# A minibinder against a Pedobacter DUF5063 protein

The starting design was a 63-residue minibinder that lay against its target, a DUF5063 domain-containing protein from Pedobacter, mainly through helices 1 and 3.

Target sequence: MKVYNLSADLKEFMERSSTNIFLSKAREFVFLLETPDIDKNVFYSEAHVKLLELYYAGHKLDLIELKYSSAESGINNDFENKNVNLISELGLQEYYWEVHDPRYFEMKEGLDEGTSLSDKEASQGMLSDDFMDIYVDLKKSLSQIDKMETDEAIEDAFWQLKWGFSNHWGHHCINALRYLHYLNYDGKKTL

Starting binder: MTAKEKLEKYTLKYVLENYFGIDADSDEAKEYLKDYKNGELPPDIQKVFDEYMKIQRKLFLER

Predicted structure:
Amino acid sequence: MKVYNLSADLKEFMERSSTNIFLSKAREFVFLLETPDIDKNVFYSEAHVKLLELYYAGHKLDLIELKYSSAESGINNDFENKNVNLISELGLQEYYWEVHDPRYFEMKEGLDEGTSLSDKEASQGMLSDDFMDIYVDLKKSLSQIDKMETDEAIEDAFWQLKWGFSNHWGHHCINALRYLHYLNYDGKKTL
Amino acid sequence: MTAKEKLEKYTLKYVLENYFGIDADSDEAKEYLKDYKNGELPPDIQKVFDEYMKIQRKLFLER
């Protein structure tokens, strides 16, 4: 029988207001994407608010101290994005222009002529990819936290959430938020 | 794996994928991870990794 008691340090981390708020906002976004039959305009308006709240909460999430040798979880939780069809209903409107790294000439020093600058060129972003990448990162870590199986798994999940904020789902979140502003507020073209 | 080693692994995987187009889960990426541990990372990859690690170290190791 699996009976797990959180270590004192992990219990303290999970009881922080910032941690609880983050988990709440992450769950709200995950639930939005899992909710069927939402009107398209309501969905994107709600996504806009939820991603803004999620991003702020991600900024406030503390970096957890790693006390255990982390096994990289190969755990693949079966889950589906139940709103994939709604996302795809934007057609060409789901595509936008983005620059992977917007810093002008920041990598000039210490690099030879052979360094690629492709990350400074406009490329195609996809809102559906942003939503899915955020969803998968959040759901995977939330599933590990919700299982409450070991300190190691929960510690790794929180580390991954903050690392992903810095390096993966946080980038998608900002890109999506910028484009959602145009979809929801820019009156230039709207219907 | 130490906190430093974990950060270095994830940072290299990110750099390989986002700056060099190498799937982070590929056998090629695994070989570069080994090359890094042996001090044998190709110079072009090492330069981008070092630049990205400056920020990552500040955020995740030095607070």
């Amino acid at each position: 029988m699996k009976v797990y008691n959180l270590s004192a340090d992990l219990k303290e981390f999970m009881e922080r207001s910032s941690t609880n708020i983050f988990l709440s906002k992450a769950r709200e976004f995950v639930f939005l994407l899992e909710t069927p039959d939402i009107d398209k305009n309501v969905f994107y308006s709600e996504a806009h608010v939820k991603l803004l709240e999620l991003y702020y909460a991600g900024h406030k999430l503390d970096l957890i101290e790693l006390k255990y040798s982390s096994a990289e979880s190969g755990i693949n939780n079966d889950f589906e994005n139940k709103n994939v069809n709604l996302i795809s209903e934007l057609g060409l409107q789901e595509y936008y222009w983005e620059v992977h790294d917007p810093r002008y000439f920041e990598m000039k020093e210490g690099l030879d002529e052979g360094t690629s600058l492709s990350d400074k060129e406009a490329s195609q972003g996809m809102l559906s990819d942003d939503f899915m990448d955020i969803y998968v990162d959040l759901k995977k870590s939330l599933s590990q936290i919700d299982k409450m199986e070991t300190d190691e798994a929960i510690e790794d999940a929180f580390w991954q959430l903050k690392w992903g904020f810095s390096n993966h789902w946080g980038h998608h979140c900002i890109n999506a938020l910028r484009y959602l502003h145009y979809l929801n507020y820019d009156g230039k073209k709207t219907l | 794996m130490t906190a430093k080693e974990k950060l270095e692994k994830y940072t290299l995987k990110y750099v390989l994928e986002n700056y060099f187009g190498i799937d982070a889960d590929s056998d090629e990426a695994k070989e570069y991870l080994k090359d890094y541990k042996n001090g044998e990372l190709p110079p072009d990859i090492q330069k981008v990794f070092d630049e990205y690690m400056k920020i990552q170290r500040k955020l995740f190791l030095e607070r």

On binder helix 1, Lys6, Leu7, Tyr10 and Tyr14 ran along the target surface around Trp159 and Trp163, with lysines forming salt bridges to target Glu72 and Asp156. Helix 3 reached target Leu111, Asn167 and a patch between Leu63 and Trp163.

All structures and outcomes here were computed, not measured, with each mutation's effect inferred from a predicted complex. Every step was made on the best design so far, called the reference, and compared with it.

## Around target Asn167 and Trp159

Step 1, Tyr52Gln, was computed to be favorable and became the reference. The helix 3 tyrosine had packed and hydrogen bonded against target Asn167, whereas glutamine made no lasting contact. Binder Leu7 and Gln56 now rested on target Trp163, so removing the ring may have let the helices settle better.

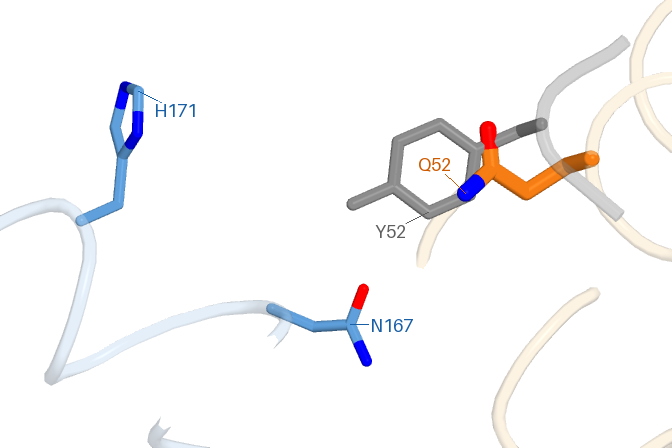
Tyr52Gln near target Asn167 and His171, with the old side chain gray, the new one orange and target residues blue. Throughout, dashed lines are the polar contacts of just the one model drawn; the text goes by what most predictions agree on, which may be fewer bonds.

With Ala3Tyr/Tyr14Phe in step 2, the modelled interaction got stronger, and both helix 1 mutations were kept. Ala3 had touched only target Leu66. Tyrosine also reached Ser69 and Trp159, hydrogen bonding to Trp159 and, through backbone, to Ser69. Phe14 stayed on target Asn167 but left Trp163, and binder Arg63 picked up target Leu63. This step alone could not divide the credit.

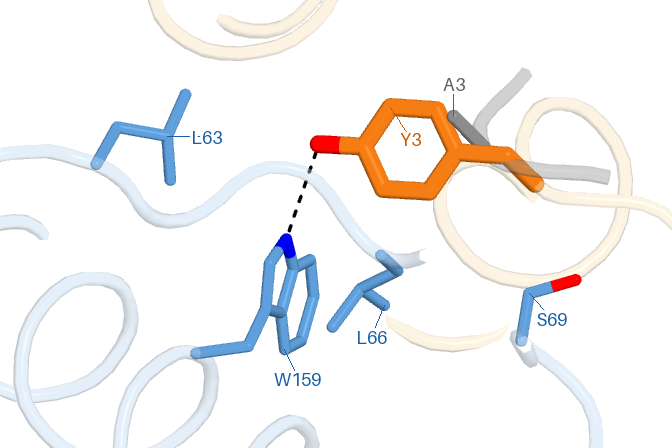
Ala3Tyr with target Leu63, Leu66, Ser69 and Trp159.

Step 3, Lys9Ala/Tyr10Thr, was computed to be strongly unfavorable. In the reference, Lys9 paired with target Glu72, while Tyr10 lay across target Trp159, Gln160 and Trp163 and hydrogen bonded to Gln160. The variant could not be placed reliably. Losing the charge, the broad aromatic surface or both could have been responsible.

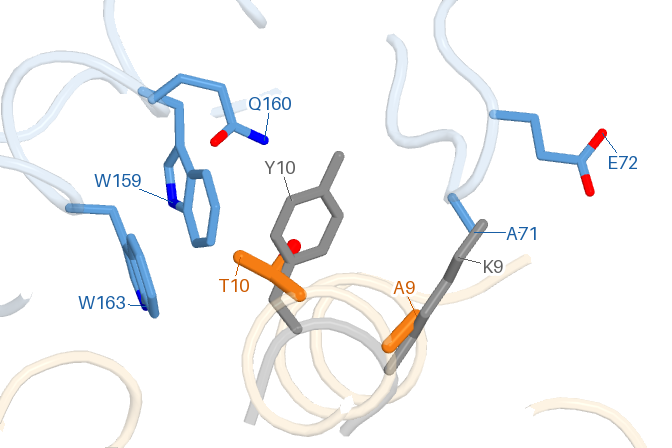
Lys9Ala/Tyr10Thr with target Ala71, Glu72, Trp159, Gln160 and Trp163.

## The Met107 patch and the Trp163 face

Glu51Phe/Gln52Trp/Met53Trp, in step 4, gave what was expected to be a stronger binder, and all three were carried forward. These helix 3 positions had made little or no contact. Now Phe51 packed against target Arg103, Glu106 and Met107, and Trp52 joined it on Met107, while Trp53 remained out of contact. Binder Tyr19, Phe20 and Asp44 gained contacts with target Asp101, Leu117 and Thr115, respectively, though Phe60 lost target Trp159 and Lys162. Aromatic rings suit methionine's nonpolar side chain, so covering this patch plausibly helped, but no single mutation was isolated.

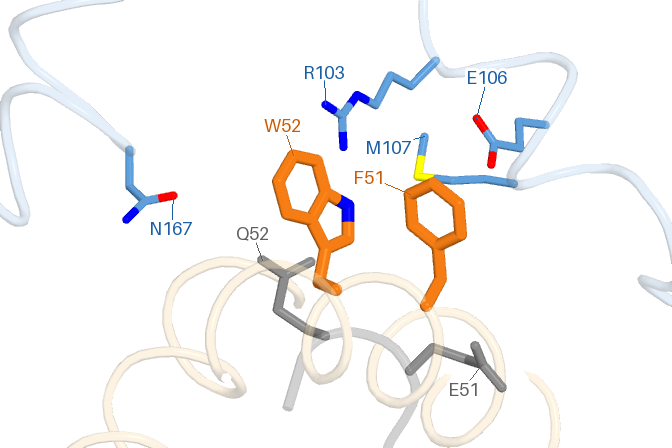
Glu51Phe and Gln52Trp with target Arg103, Glu106, Met107 and Asn167.

The modelled interaction got much weaker in step 5, Phe14Ser. Phenylalanine had packed on target Asn167, but serine only grazed that residue and Trp163. Binder Phe51 also lost target Glu106. Serine was probably too small to fill the space between the helices.

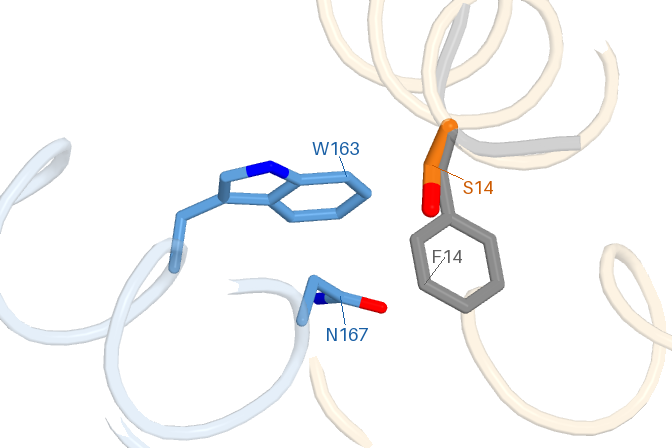
Phe14Ser with target Trp163 and Asn167.

Step 6 introduced Asp44Glu/Phe60Leu, and the result was expected to be a far weaker binder. At opposite ends of helix 3, Asp44 had rested on target Thr115, and Phe60 on target Leu63, Trp163 and Ser166. No trustworthy pose emerged, leaving it unclear how the longer acid and smaller hydrophobe each contributed.

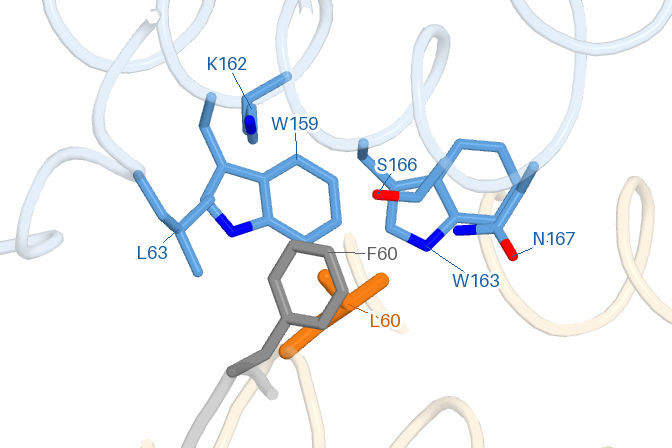
Phe60Leu with target Leu63, Trp159, Lys162, Trp163, Ser166 and Asn167.

Tyr19Met/Asp44Asn, step 7, was computed to be unfavorable. On helix 1, methionine preserved the packing on target Met107 but lacked tyrosine's hydroxyl for bonding to target Asp101. Asn44 let go of target Thr115. Contacts with target Leu111 and Leu117 also disappeared while others formed around Arg103 and Trp163, suggesting that this edge of the interface had loosened.

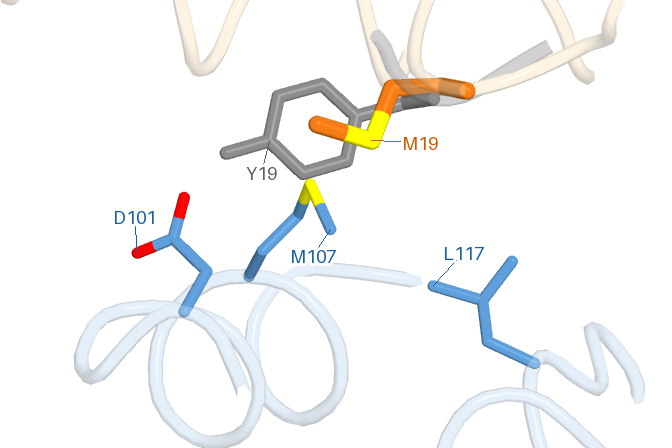
Tyr19Met with target Asp101, Met107 and Leu117.

In step 8, Phe20Tyr left the modelled interaction essentially unchanged, and the reference stayed. The helix 1 ring went from packing on target Leu117 to merely brushing it, while binder Leu7 gained target Trp159. The added hydroxyl seemed tolerated without offering anything useful.

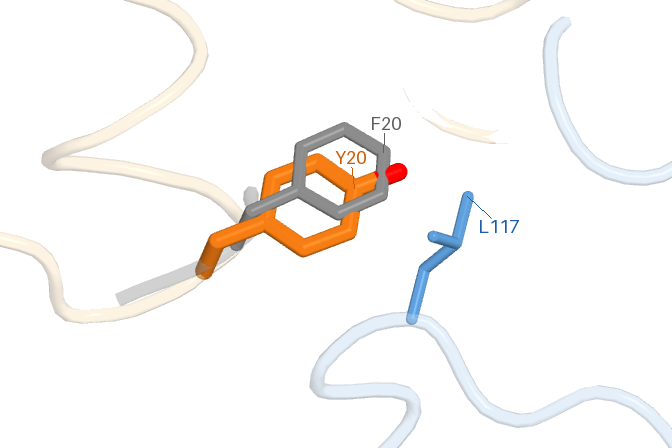
Phe20Tyr beside target Leu117.

## The binder's N-terminal end

Step 9, Lys6Leu/Leu59Val, made the modelled interaction much weaker. Lys6 had packed on target Leu66 and Trp159, hydrogen bonded to the backbone of Ala71 and formed a salt bridge with Asp156. Leu59, on helix 3, had only skimmed target Leu63 and Ser166. Leucine cannot make lysine's polar bonds, making position 6 the likelier cause, but the pair gave no dependable pose and was never separated.

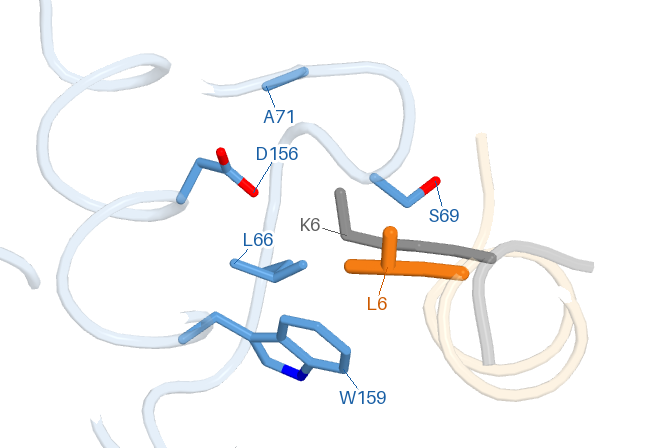
Lys6Leu, laid onto the earlier design's pose, with target Leu66, Ser69, Ala71, Asp156 and Trp159.

Thr2Gly/Leu7Met was computed to be highly unfavorable in step 10. Thr2, in the loop before helix 1, had lightly touched target Ser69, and Leu7 had packed on target Trp163. Again the binder's placement was uncertain. Both replacements add flexibility, which might have unsettled the start of the helix, though the contacts could not confirm this.

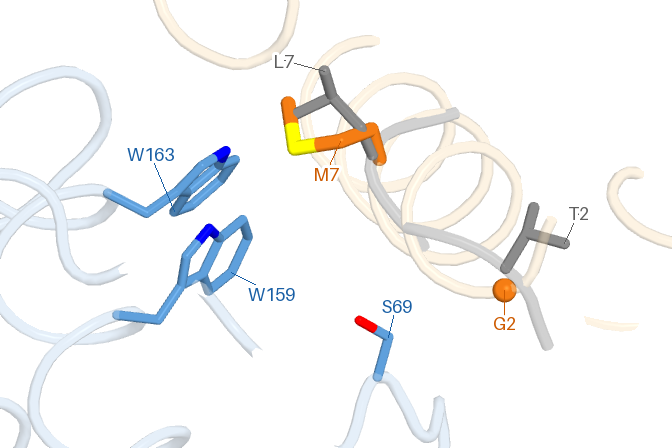
Thr2Gly/Leu7Met with target Ser69, Trp159 and Trp163.

After Tyr3Ala in step 11, the design was expected to be a much weaker binder. Alanine scarcely reached target Leu66 and lost tyrosine's packing on Trp159 and its hydrogen bonds to Trp159 and Ser69. New contacts elsewhere, including binder Leu7 on target Trp159, did not compensate. This single reversion showed that Tyr3 mattered in the reference and suggested that it had helped in step 2.

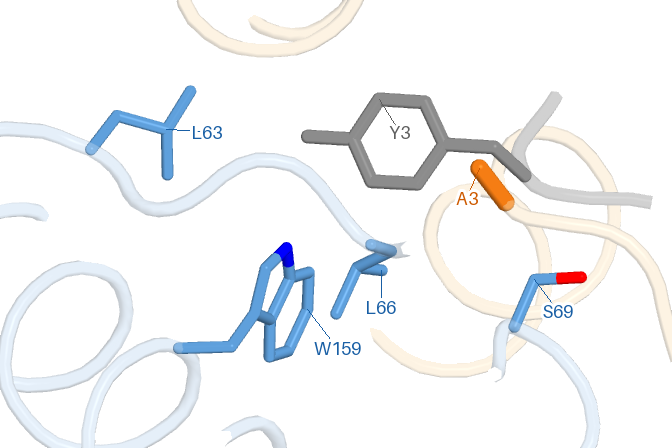
Tyr3Ala with target Leu63, Leu66, Ser69 and Trp159.

Step 12 combined Tyr3Ala/Trp52Tyr, and the modelled interaction again got far weaker. Ala3 held only target Leu66. Tyr52 remained on target Met107, as tryptophan had, and added a hydrogen bond to Asp101. That did not rescue the design, but since Tyr3Ala was so costly alone, little could be concluded about position 52.

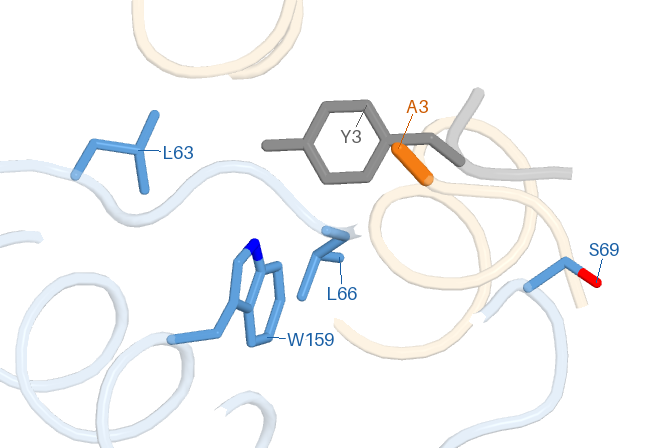
Tyr3Ala, from the Tyr3Ala/Trp52Tyr variant, with target Leu63, Leu66, Ser69 and Trp159.

## Where helices 1 and 3 flank target Trp163

Phe60Leu by itself, in step 13, was computed to be strongly unfavorable. Phenylalanine had spanned target Leu63, Trp163 and Ser166, whereas leucine reached only Trp163, which binder Leu7 also left. Hydrophobicity alone apparently could not replace the flat ring. This mutation could have accounted for much of the loss in step 6.

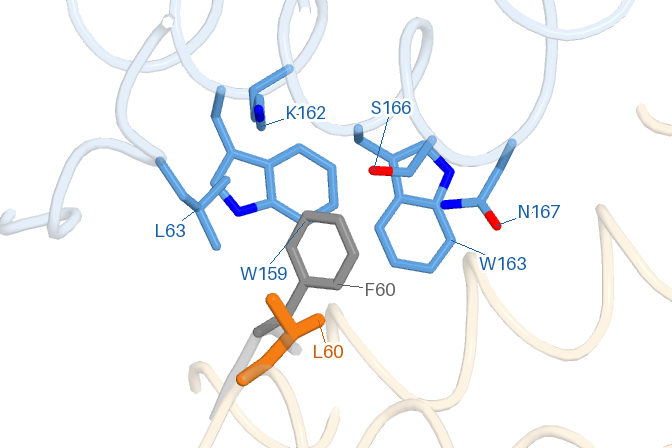
Phe60Leu with target Leu63, Trp159, Lys162, Trp163, Ser166 and Asn167.

Step 14, Phe14Arg, was expected to yield a far weaker binder. Arginine kept phenylalanine's contact with target Asn167, added Trp163 and hydrogen bonded to His171. However, binder Leu7 and Gln56 stopped packing on target Trp163, and binder Arg63 left target Leu63. Together with the serine result, this suggested that the site favored a rigid ring over a polar side chain, whether short or long.

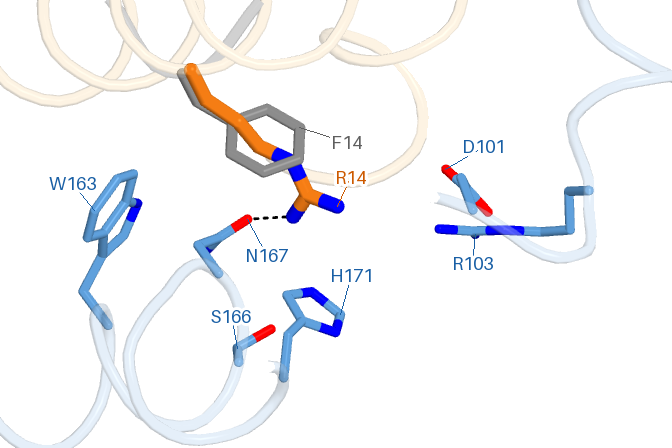
Phe14Arg with target Asp101, Arg103, Trp163, Ser166, Asn167 and His171.

The modelled interaction got markedly weaker with Phe60Tyr in step 15. The ring still met target Leu63 and Trp163 but lost Ser166, and binder Leu7, Phe20 and Asp44 lost their contacts too. With leucine also disfavored, the site appeared to require a close fit, perhaps with no room for a hydroxyl.

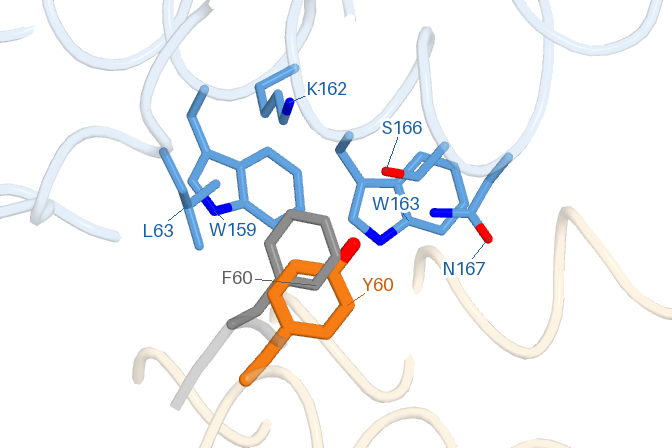
Phe60Tyr with target Leu63, Trp159, Lys162, Trp163, Ser166 and Asn167.

## The middle of binder helix 3

Step 16 was Val48Ala, computed to be very unfavorable. Valine had packed on target Met107, but alanine only grazed target Leu111. Nearby, binder Phe20 and Asp44 came away from target Leu117 and Thr115. Valine's branched, nonpolar side chain probably supported the packing across this whole patch.

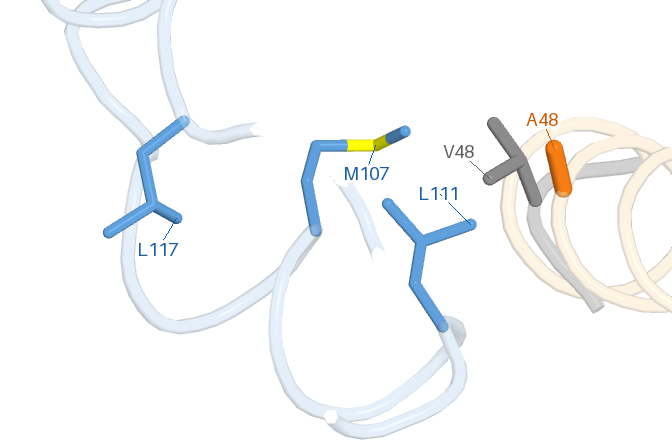
Val48Ala with target Met107, Leu111 and Leu117.

For Val48Gln/Gln56Phe, step 17, the modelled interaction got weaker. Polar Gln48 lost target Met107, and neighboring contacts with target Leu111, Thr115 and Leu117 vanished. Phe56 packed on target Trp163 and Asn167 but gave up glutamine's hydrogen bond to Asn167. The loss at position 48 echoed step 16, while the effect of Phe56 remained unresolved.

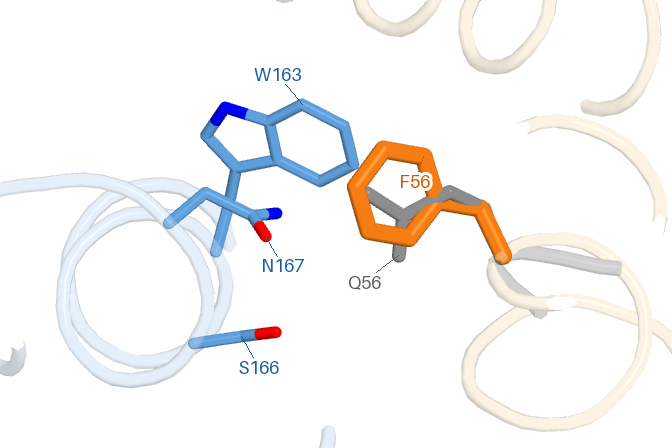
Gln56Phe with target Trp163, Ser166 and Asn167.

Phe14Met/Ile55Leu, in step 18, was expected to produce a much weaker binder. Met14 packed on target Trp163 rather than Asn167, and Leu55 lost isoleucine's contact with target Arg103. Both replacements were still hydrophobic, pointing to shape as the problem, although either could have been responsible.

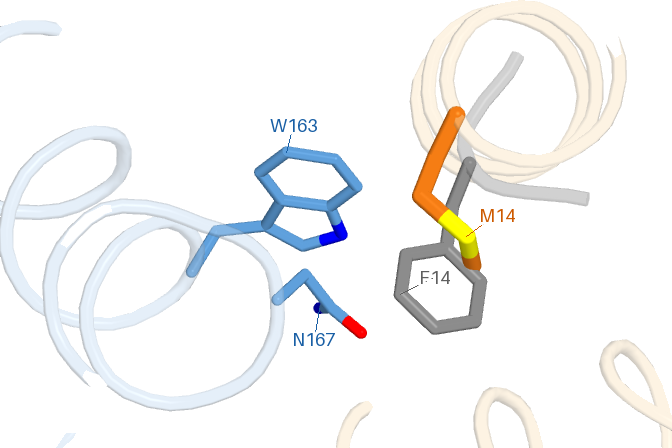
Phe14Met with target Trp163 and Asn167.

## What this target wants from a binder

The best design was the reference from step 4, which differed from the start by Ala3Tyr/Tyr14Phe/Glu51Phe/Tyr52Trp/Met53Trp. Its interface was predicted with confidence, and it was expected to be a far stronger binder than the starting design.

Final binder: MTYKEKLEKYTLKFVLENYFGIDADSDEAKEYLKDYKNGELPPDIQKVFDFWWKIQRKLFLER

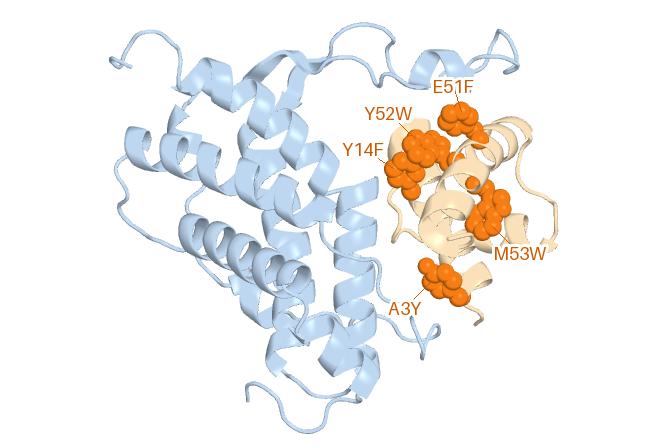
The whole final complex, with the target pale blue, the binder pale orange and side chains that differ from the start as orange spheres.

The predictions favored closely fitted nonpolar and aromatic side chains, and single mutations gave the clearest evidence at four binder positions. These were Tyr3 against target Leu66 and Trp159, Phe14 against target Asn167, Val48 against target Met107, and Phe60 among target Leu63, Trp163 and Ser166.

Combined mutations gave less direct support for aromatics at binder positions 51 and 52 over the Met107 patch, and for keeping Leu7, Tyr10 and Ile55. They also favored retaining polar partners: binder Lys6 for target Asp156, Lys9 for target Glu72, and Tyr19 for target Asp101. Binder position 20 accepted either phenylalanine or tyrosine.

The predictions argued against shrinking binder positions 3, 14, 48 or 60, placing arginine at 14, or adding a hydroxyl at 60. An extra hydrogen bond was no guarantee of a stronger modelled interaction when the surrounding packing suffered.